Mutating a nanobody against a DUF2218 domain-containing protein, one residue at a time

The target is a DUF2218 domain-containing protein from Actinomycetes. Its sequence, which may be one domain of a longer protein, is: MTQQSFRQTANVTIDRPARYGKQLASHIGHKVTVDTVDNGWIAHIAGGLGSITPQASTLDLVAEGVDDASLERIKDVLERHLRKFAGELDIKVDWS

The starting binder is a nanobody, numbered here sequentially along its chain: EVQLVESGGGLVQAGGSLRLSCVASGIDFEDHVSAWYRQPPGNERDWVATIRKSSTSYADSVKGRFTVSRDNAKNTLYLQMNSLEPEDTATYYCWDFDARIWGQGTLVTVSS

Modelled complex:
Amino acid sequence: MTQQSFRQTANVTIDRPARYGKQLASHIGHKVTVDTVDNGWIAHIAGGLGSITPQASTLDLVAEGVDDASLERIKDVLERHLRKFAGELDIKVDWS
Amino acid sequence: EVQLVESGGGLVQAGGSLRLSCVASGIDFEDHVSAWYRQPPGNERDWVATIRKSSTSYADSVKGRFTVSRDNAKNTLYLQMNSLEPEDTATYYCWDFDARIWGQGTLVTVSS
């Protein structure tokens, strides 16, 4: 059994992953420190990390908490803001 | 057994400098995402700085004063703290996101 209590990933199928990734990172960056990295962004949310990485047909999200509470908060921030910007799309955010 | 051990804390006057160390055993720090946190007396643990490969990030309150670095040969994470202020008084902890463990902390007290 892999210990995943503090790290989870969602590969979100979405049109224009780079555009939505940039939009997500930009809006979160008004509230927290967001670093631009080679292929995306890393946000410092709730004392942990939220990574945003656009791929060809997915927007890959990684939530890395320092405890269960921070992990859930990071997942919530990433998912809610993405759904806000992609409200016209029926996206699925499945964490694993 | 996997352990992170912080050291280098102590009493320093405002404006002074300290260098904290976090030595890992049982794991390799190399290419891990590691971070420093601090817990001021009576408060919650706050993020200070993160190091990932060759990139670093800092909380706004410490930017320009603190520098995080890593020496992979010594399996050690560092925090260089300059221009210390009384508000920097806290127990400082290291955390490794890949191993998902905390150190036990080192106390820094900055007197005015």

Every structure, contact and binding effect described here is computed by structure-based prediction; none has been measured.

The first variant carries the mutation S57->T, in the binder's CDR2 loop. In the starting design, which serves as the first baseline, S57 makes a hydrogen bond to D35 of the target. Threonine keeps serine's hydroxyl group and adds a methyl group. Following S57->T, predicted binding to the target is greatly reduced, so the baseline stays as it is. The model does not place T57 reliably, so its contacts can't be read. One possible reason is that the extra methyl group is hard to fit where the small serine sits.

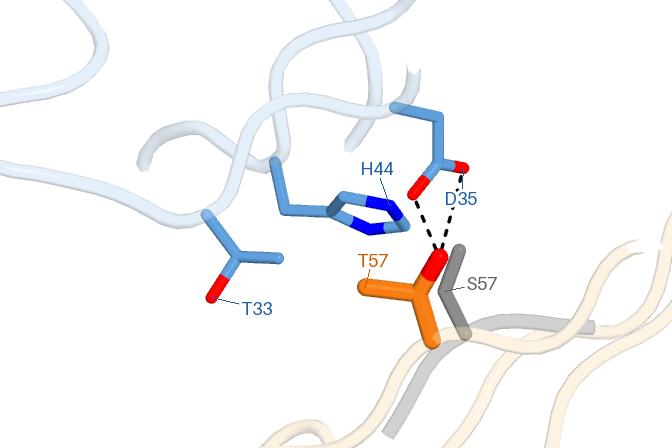
Close-up of S57->T, with the old side chain in gray, the new one in orange and the target's T33, D35 and H44 in blue. Dashes in these pictures mark polar contacts in a single prediction; the text counts only contacts that most of the models share.

The next variant changes CDR3, with the mutation D98->Y. In the baseline, D98 has no lasting contact with the target. Tyrosine replaces its short, negatively charged side chain with a large aromatic one. Binding strength for the D98->Y variant is predicted to be lower than for the baseline, which is kept. The new tyrosine has no dependable modelled position, and the contacts do not explain the loss. The lesson is a modest one: a residue that touches nothing is not always free to change.

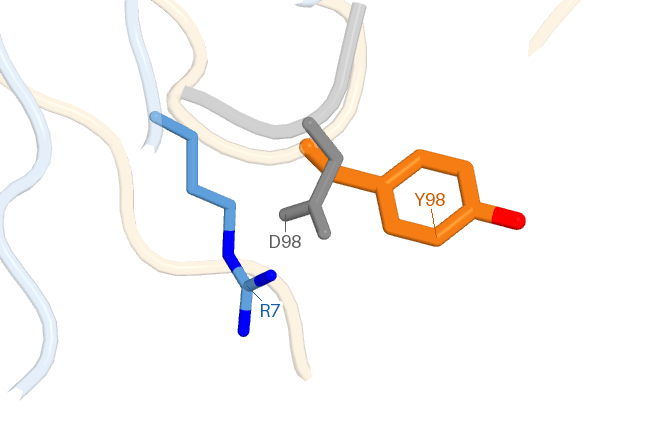
Close-up of D98->Y, with the target's R7 drawn.

Now the mutation is V33->Y, in CDR1. V33 makes only marginal contact with the target's L49. Tyrosine brings an aromatic ring and a hydroxyl group in place of a small, greasy side chain. With V33->Y in place, predicted binding rises, and this variant becomes the new baseline. Y33 hydrogen-bonds to the target's D35 and lies against I42, H44 and L49. The whole binder also shifts in the model. Y37 gains contact with V66, W47 trades H44 for G47, and S55 in CDR2 picks up a hydrogen bond to D35, while T50 loses its hydrogen bond to H44 and R52 loses its contact with I42. The likely reason is that tyrosine offers both a broad surface and a polar group, though the shift means the gain may not come from residue 33 alone.

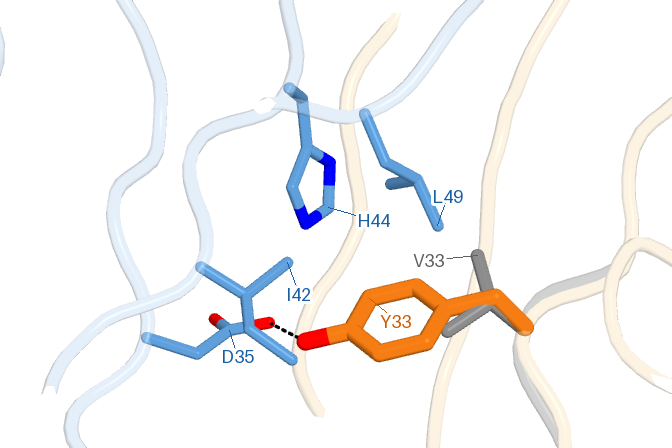
Close-up of V33->Y, with the old binder laid onto the new pose and the target's D35, I42, H44 and L49 drawn.

The following variant stays at this position with Y33->F. In the baseline, Y33 holds its hydrogen bond to the target's D35 and rests on I42, H44 and L49. Phenylalanine has the same ring but no hydroxyl group, so the swap asks what that one group contributes. Following Y33->F, predicted binding to the target is greatly reduced, and Y33 is retained. F33 still lies against I42, H44 and L49, but the hydrogen bond to D35 is gone. Since the ring's contacts survive, the missing hydrogen bond is the probable cause.

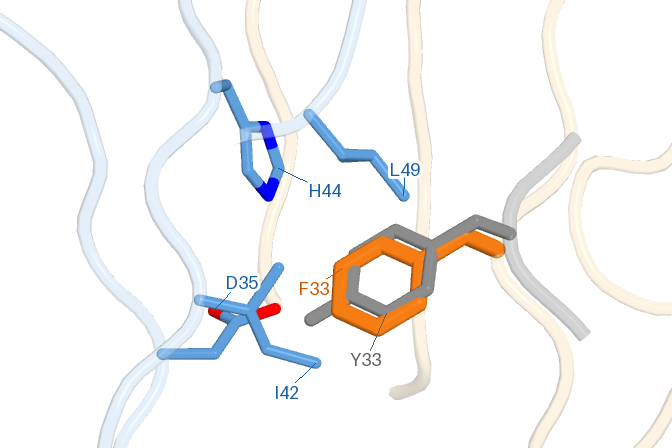
Close-up of Y33->F, with the target's D35, I42, H44 and L49 drawn.

The opposite exchange comes next, in CDR3: F97->Y. In the baseline, F97 nestles against the target's G48, L49, E64 and V66. Tyrosine keeps the ring and adds a hydroxyl group. Binding strength for the F97->Y variant is predicted to be far lower than for the baseline, so F97 remains. The model gives Y97 no trustworthy placement. Perhaps the added polar group is poorly accommodated where a purely nonpolar ring had settled. Set beside the previous variant, this shows that the same small group can matter in opposite ways at two positions.

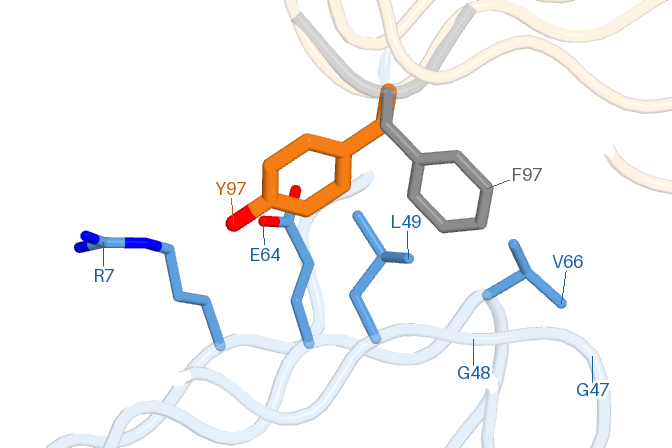
Close-up of F97->Y, laid onto the baseline's pose, with the target's R7, G47, G48, L49, E64 and V66 drawn.

In CDR2, the mutation S55->R replaces a small polar residue with a long, positively charged one. S55 hydrogen-bonds to D35 of the target in the baseline, and D35 is negatively charged, so arginine could in principle attract it. With S55->R in place, predicted binding falls steeply, and the baseline is unchanged. R55 can't be positioned with any certainty, so there is no sign that the hoped-for charge pairing forms. The side chain's size is a plausible problem, since it needs much more room than serine.

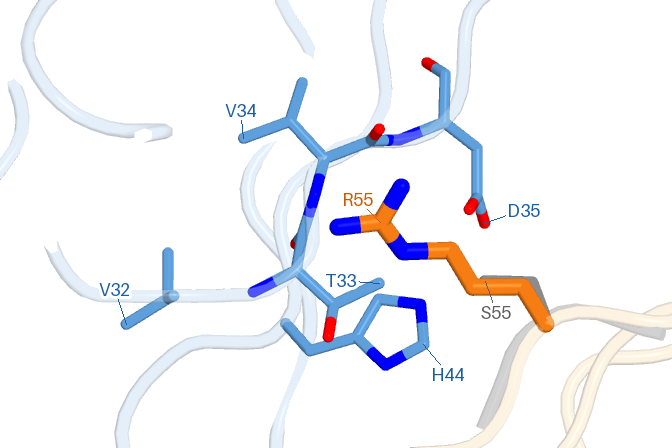
Close-up of S55->R, laid onto the baseline's pose, with the target's V32, T33, V34, D35 and H44 drawn.

Position 97 in CDR3 is tested again with F97->R. The phenylalanine it replaces sits against the target's G48, L49, E64 and V66. Arginine is long and positively charged, and E64 is a negative residue within reach of this site. Following F97->R, predicted binding to the target is greatly reduced, and F97 is kept. No reliable arrangement emerges for R97. The likely cost is giving up a nonpolar ring for a charged chain beside L49 and V66, which are themselves nonpolar.

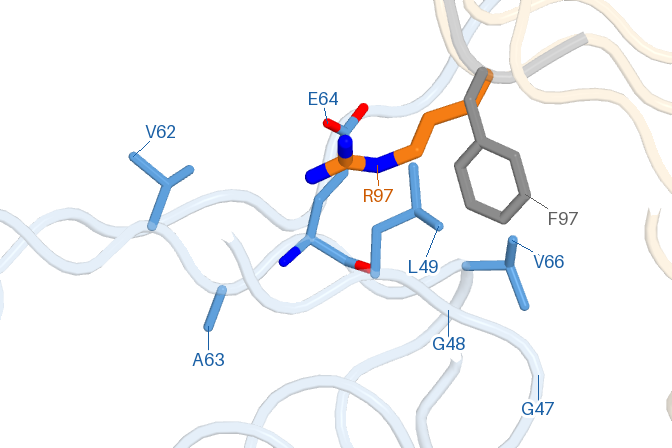
Close-up of F97->R, laid onto the baseline's pose, with the target's G47, G48, L49, V62, A63, E64 and V66 drawn.

Also in CDR3, W95->F exchanges one aromatic residue for a smaller one. In the baseline, W95 rests on the target's V66. Binding strength for the W95->F variant is predicted to be far lower than for the baseline, which carries on with W95. F95 still touches V66, so the direct contact doesn't show the damage. Elsewhere, Y33 loses its hydrogen bond to D35 and its contact with H44, and W47 swaps G47 for H44, while T50 gains a hydrogen bond to H44 and S57 one to D35. The smaller ring may fail to hold the binder in its earlier arrangement, but the model can't separate that effect from the others.

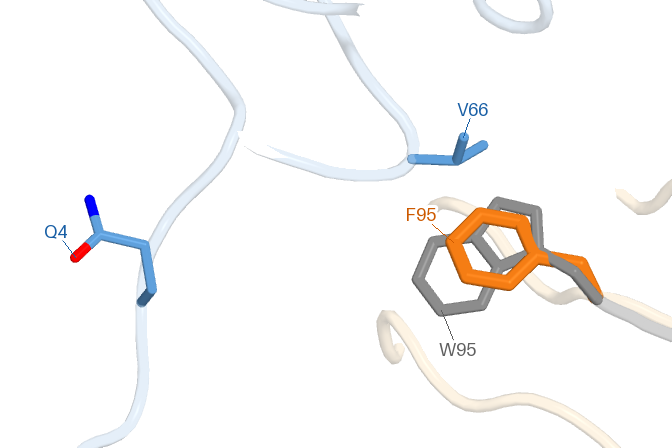
Close-up of W95->F, with the target's Q4 and V66 drawn.

At the far end of CDR3, the mutation is R100->L. R100 forms a salt bridge, a pairing of opposite charges, with the target's E64. Leucine is nonpolar and can't make one. With R100->L in place, predicted binding stays about level, and the baseline keeps its arginine. L100 lies against S5 of the target instead. Perhaps this new contact makes up for the lost charge pairing, or the pairing is worth little here to begin with.

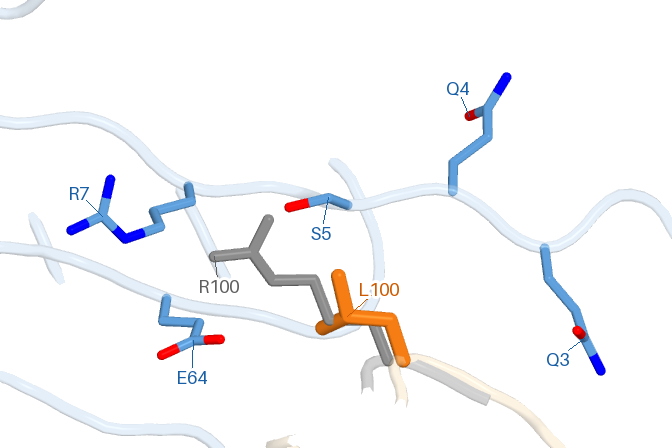
Close-up of R100->L, with the target's Q3, Q4, S5, R7 and E64 drawn.

Back in CDR1, Y33->M puts a flexible, nonpolar chain where the baseline has a tyrosine. That tyrosine bonds to the target's D35 and covers I42, H44 and L49. Following Y33->M, predicted binding to the target is greatly reduced, and Y33 stays. The model leaves the placement of M33 unresolved. Methionine can't supply the hydroxyl group that tyrosine offers to D35, which fits the loss seen with phenylalanine.

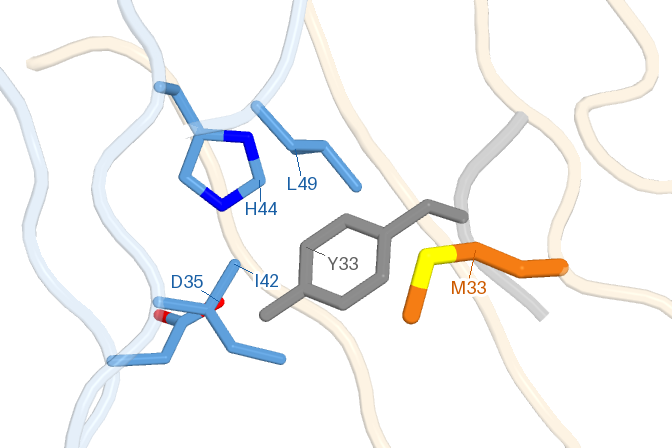
Close-up of Y33->M, with the target's D35, I42, H44 and L49 drawn.

The next variant has S55->H in CDR2. In the baseline, S55 hydrogen-bonds to the target's D35. Histidine can also form hydrogen bonds, but through a ring much larger than serine's side chain. Binding strength for the S55->H variant is predicted to be far lower than for the baseline, so S55 is retained. H55 has no well-defined position in the model. As with arginine here, the added bulk is a reasonable suspect.

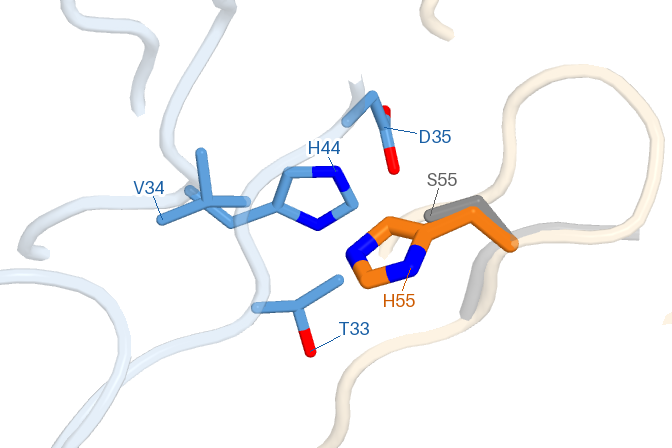
Close-up of S55->H, laid onto the baseline's pose, with the target's T33, V34, D35 and H44 drawn.

Still in CDR2, the mutation R52->G removes a long, charged side chain altogether. R52 has only a glancing contact with the target's V37 in the baseline. With R52->G in place, predicted binding rises, and this variant becomes the new baseline, carrying both Y33 and G52. G52 makes no lasting contact with the target, so the contacts do not explain the gain. It may be that the arginine costs more than it contributes at this spot.

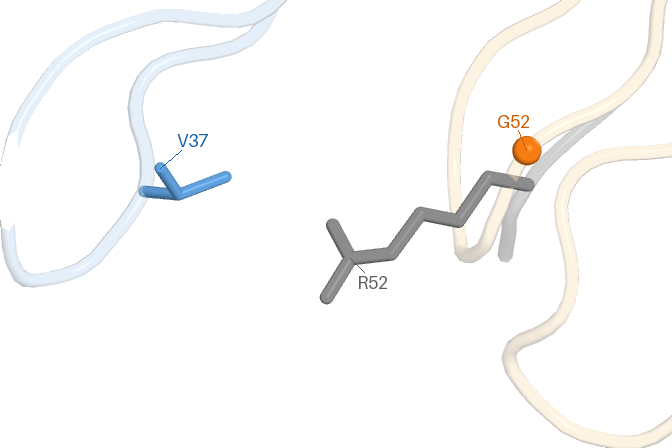
Close-up of R52->G, with the target's V37 drawn.

Nearby, S57->F exchanges a small polar residue for a large aromatic one. In the current baseline, S57 hydrogen-bonds to the target's H44 and rests against it. Following S57->F, predicted binding to the target is greatly reduced, and the baseline keeps its serine. F57 touches both T33 and H44 but makes no hydrogen bond. More surface contact evidently doesn't compensate in the model, probably because the polar link is lost and a bulky ring must be fitted in.

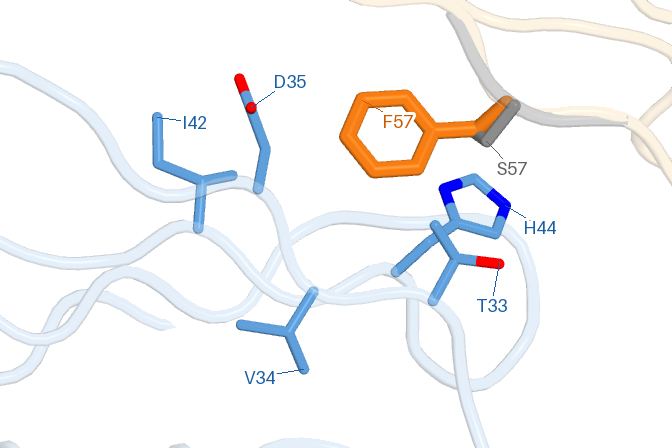
Close-up of S57->F, with the old binder laid onto the new pose and the target's T33, V34, D35, I42 and H44 drawn.

In CDR3, F97->L keeps the side chain nonpolar but removes its aromatic ring. The phenylalanine touches the target's G48, L49, E64 and V66. Binding strength for the F97->L variant is predicted to be far lower than for the baseline, so F97 holds its place. L97 still meets L49 and E64 but no longer reaches G48 or V66. The smaller side chain seems to cover too little of the site.

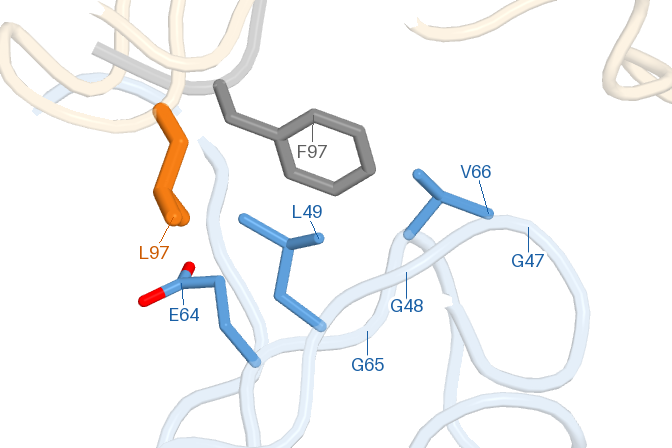
Close-up of F97->L, with the target's G47, G48, L49, E64, G65 and V66 drawn.

CDR2 changes once more with S55->Q. In the current baseline, S55 hydrogen-bonds to both D35 and H44 of the target. Glutamine is also polar and uncharged, but longer. With S55->Q in place, predicted binding falls steeply, and S55 remains. Q55 keeps the hydrogen bond to D35 and adds contact with T33, but loses the bond to H44. The longer chain may be unable to serve both partners as the compact serine does.

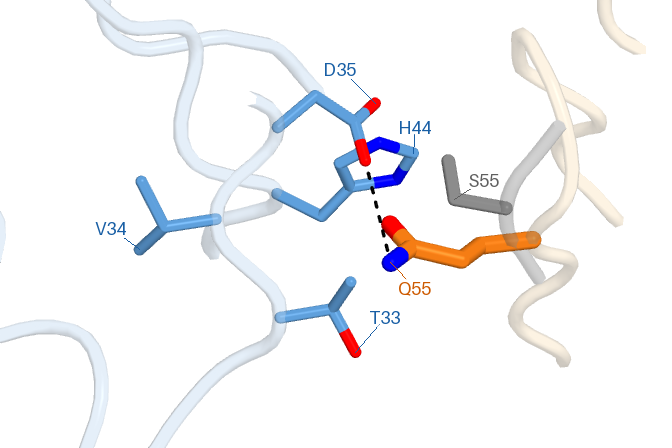
Close-up of S55->Q, with the target's T33, V34, D35 and H44 drawn.

At position 100 in CDR3, R100->K exchanges one positively charged residue for another. R100 pairs with the target's E64 and also hydrogen-bonds to the backbone of S5. Following R100->K, predicted binding to the target is roughly unaltered, and the arginine is kept. K100 preserves the salt bridge to E64, loses the bond to S5 and lies near R7, another positive charge. Keeping the main charge pairing may offset these drawbacks, though the leucine variant suggests that this position has limited influence.

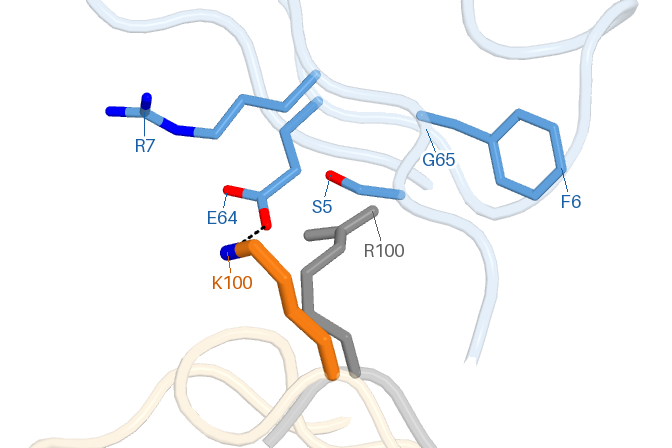
Close-up of R100->K, with the target's S5, F6, R7, E64 and G65 drawn.

The variant after that returns to CDR1 with Y33->D, replacing the large aromatic residue with a short, negatively charged one. In the baseline, Y33 bonds to the target's D35 and covers I42, H44 and L49. Binding strength for the Y33->D variant is predicted to be far lower than for the baseline, which is kept. D33 touches only L49 and sits close to D35, which carries the same charge. Repulsion between the two, along with the lost ring, is the likely reason.

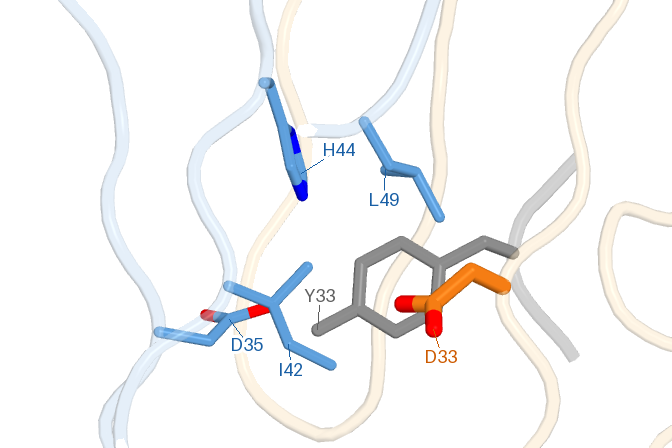
Close-up of Y33->D, with the target's D35, I42, H44 and L49 drawn.

The best design overall is therefore the baseline carrying V33->Y and R52->G, which is predicted to bind far more strongly than the starting nanobody: EVQLVESGGGLVQAGGSLRLSCVASGIDFEDHYSAWYRQPPGNERDWVATIGKSSTSYADSVKGRFTVSRDNAKNTLYLQMNSLEPEDTATYYCWDFDARIWGQGTLVTVSS

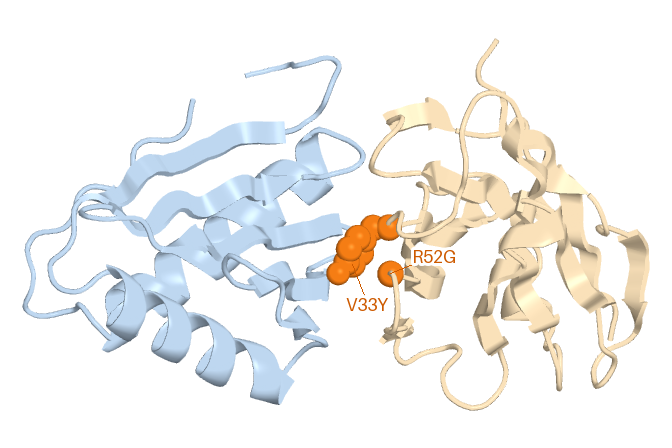
The whole final complex, with the target in pale blue, the binder in pale orange and the side chains changed by V33->Y and R52->G as orange spheres.

For this target, the predictions favor a binder that meets D35 and H44 with compact polar groups and covers the neighboring nonpolar surface with aromatic rings. Position 33 calls for tyrosine: phenylalanine, methionine and aspartate all fare much worse, and the phenylalanine variant points to the hydroxyl group that bonds to D35. Positions 55 and 57 favor serine, and every larger replacement tried there is predicted to weaken binding greatly, even when it is polar or gains a contact. Position 97 favors phenylalanine, whose ring sits against G48, L49, E64 and V66; adding a hydroxyl group, adding a charge or shrinking the side chain all carry a large predicted cost. Position 95 favors tryptophan over phenylalanine, although the contacts leave the reason uncertain.

Other positions are more tolerant or less well understood. At 100, arginine, lysine and leucine come out about equal, so the salt bridge to E64 looks optional. At 52, glycine is favored over arginine, and at 98 aspartate over tyrosine, but in neither case do the contacts say why. Y37, W47 and W102 also touch the target in the final model, but they are never varied, so their importance remains open. Above all, the predictions advise against bulk at 55 and 57, a negative charge beside D35, and anything but a phenylalanine ring at 97.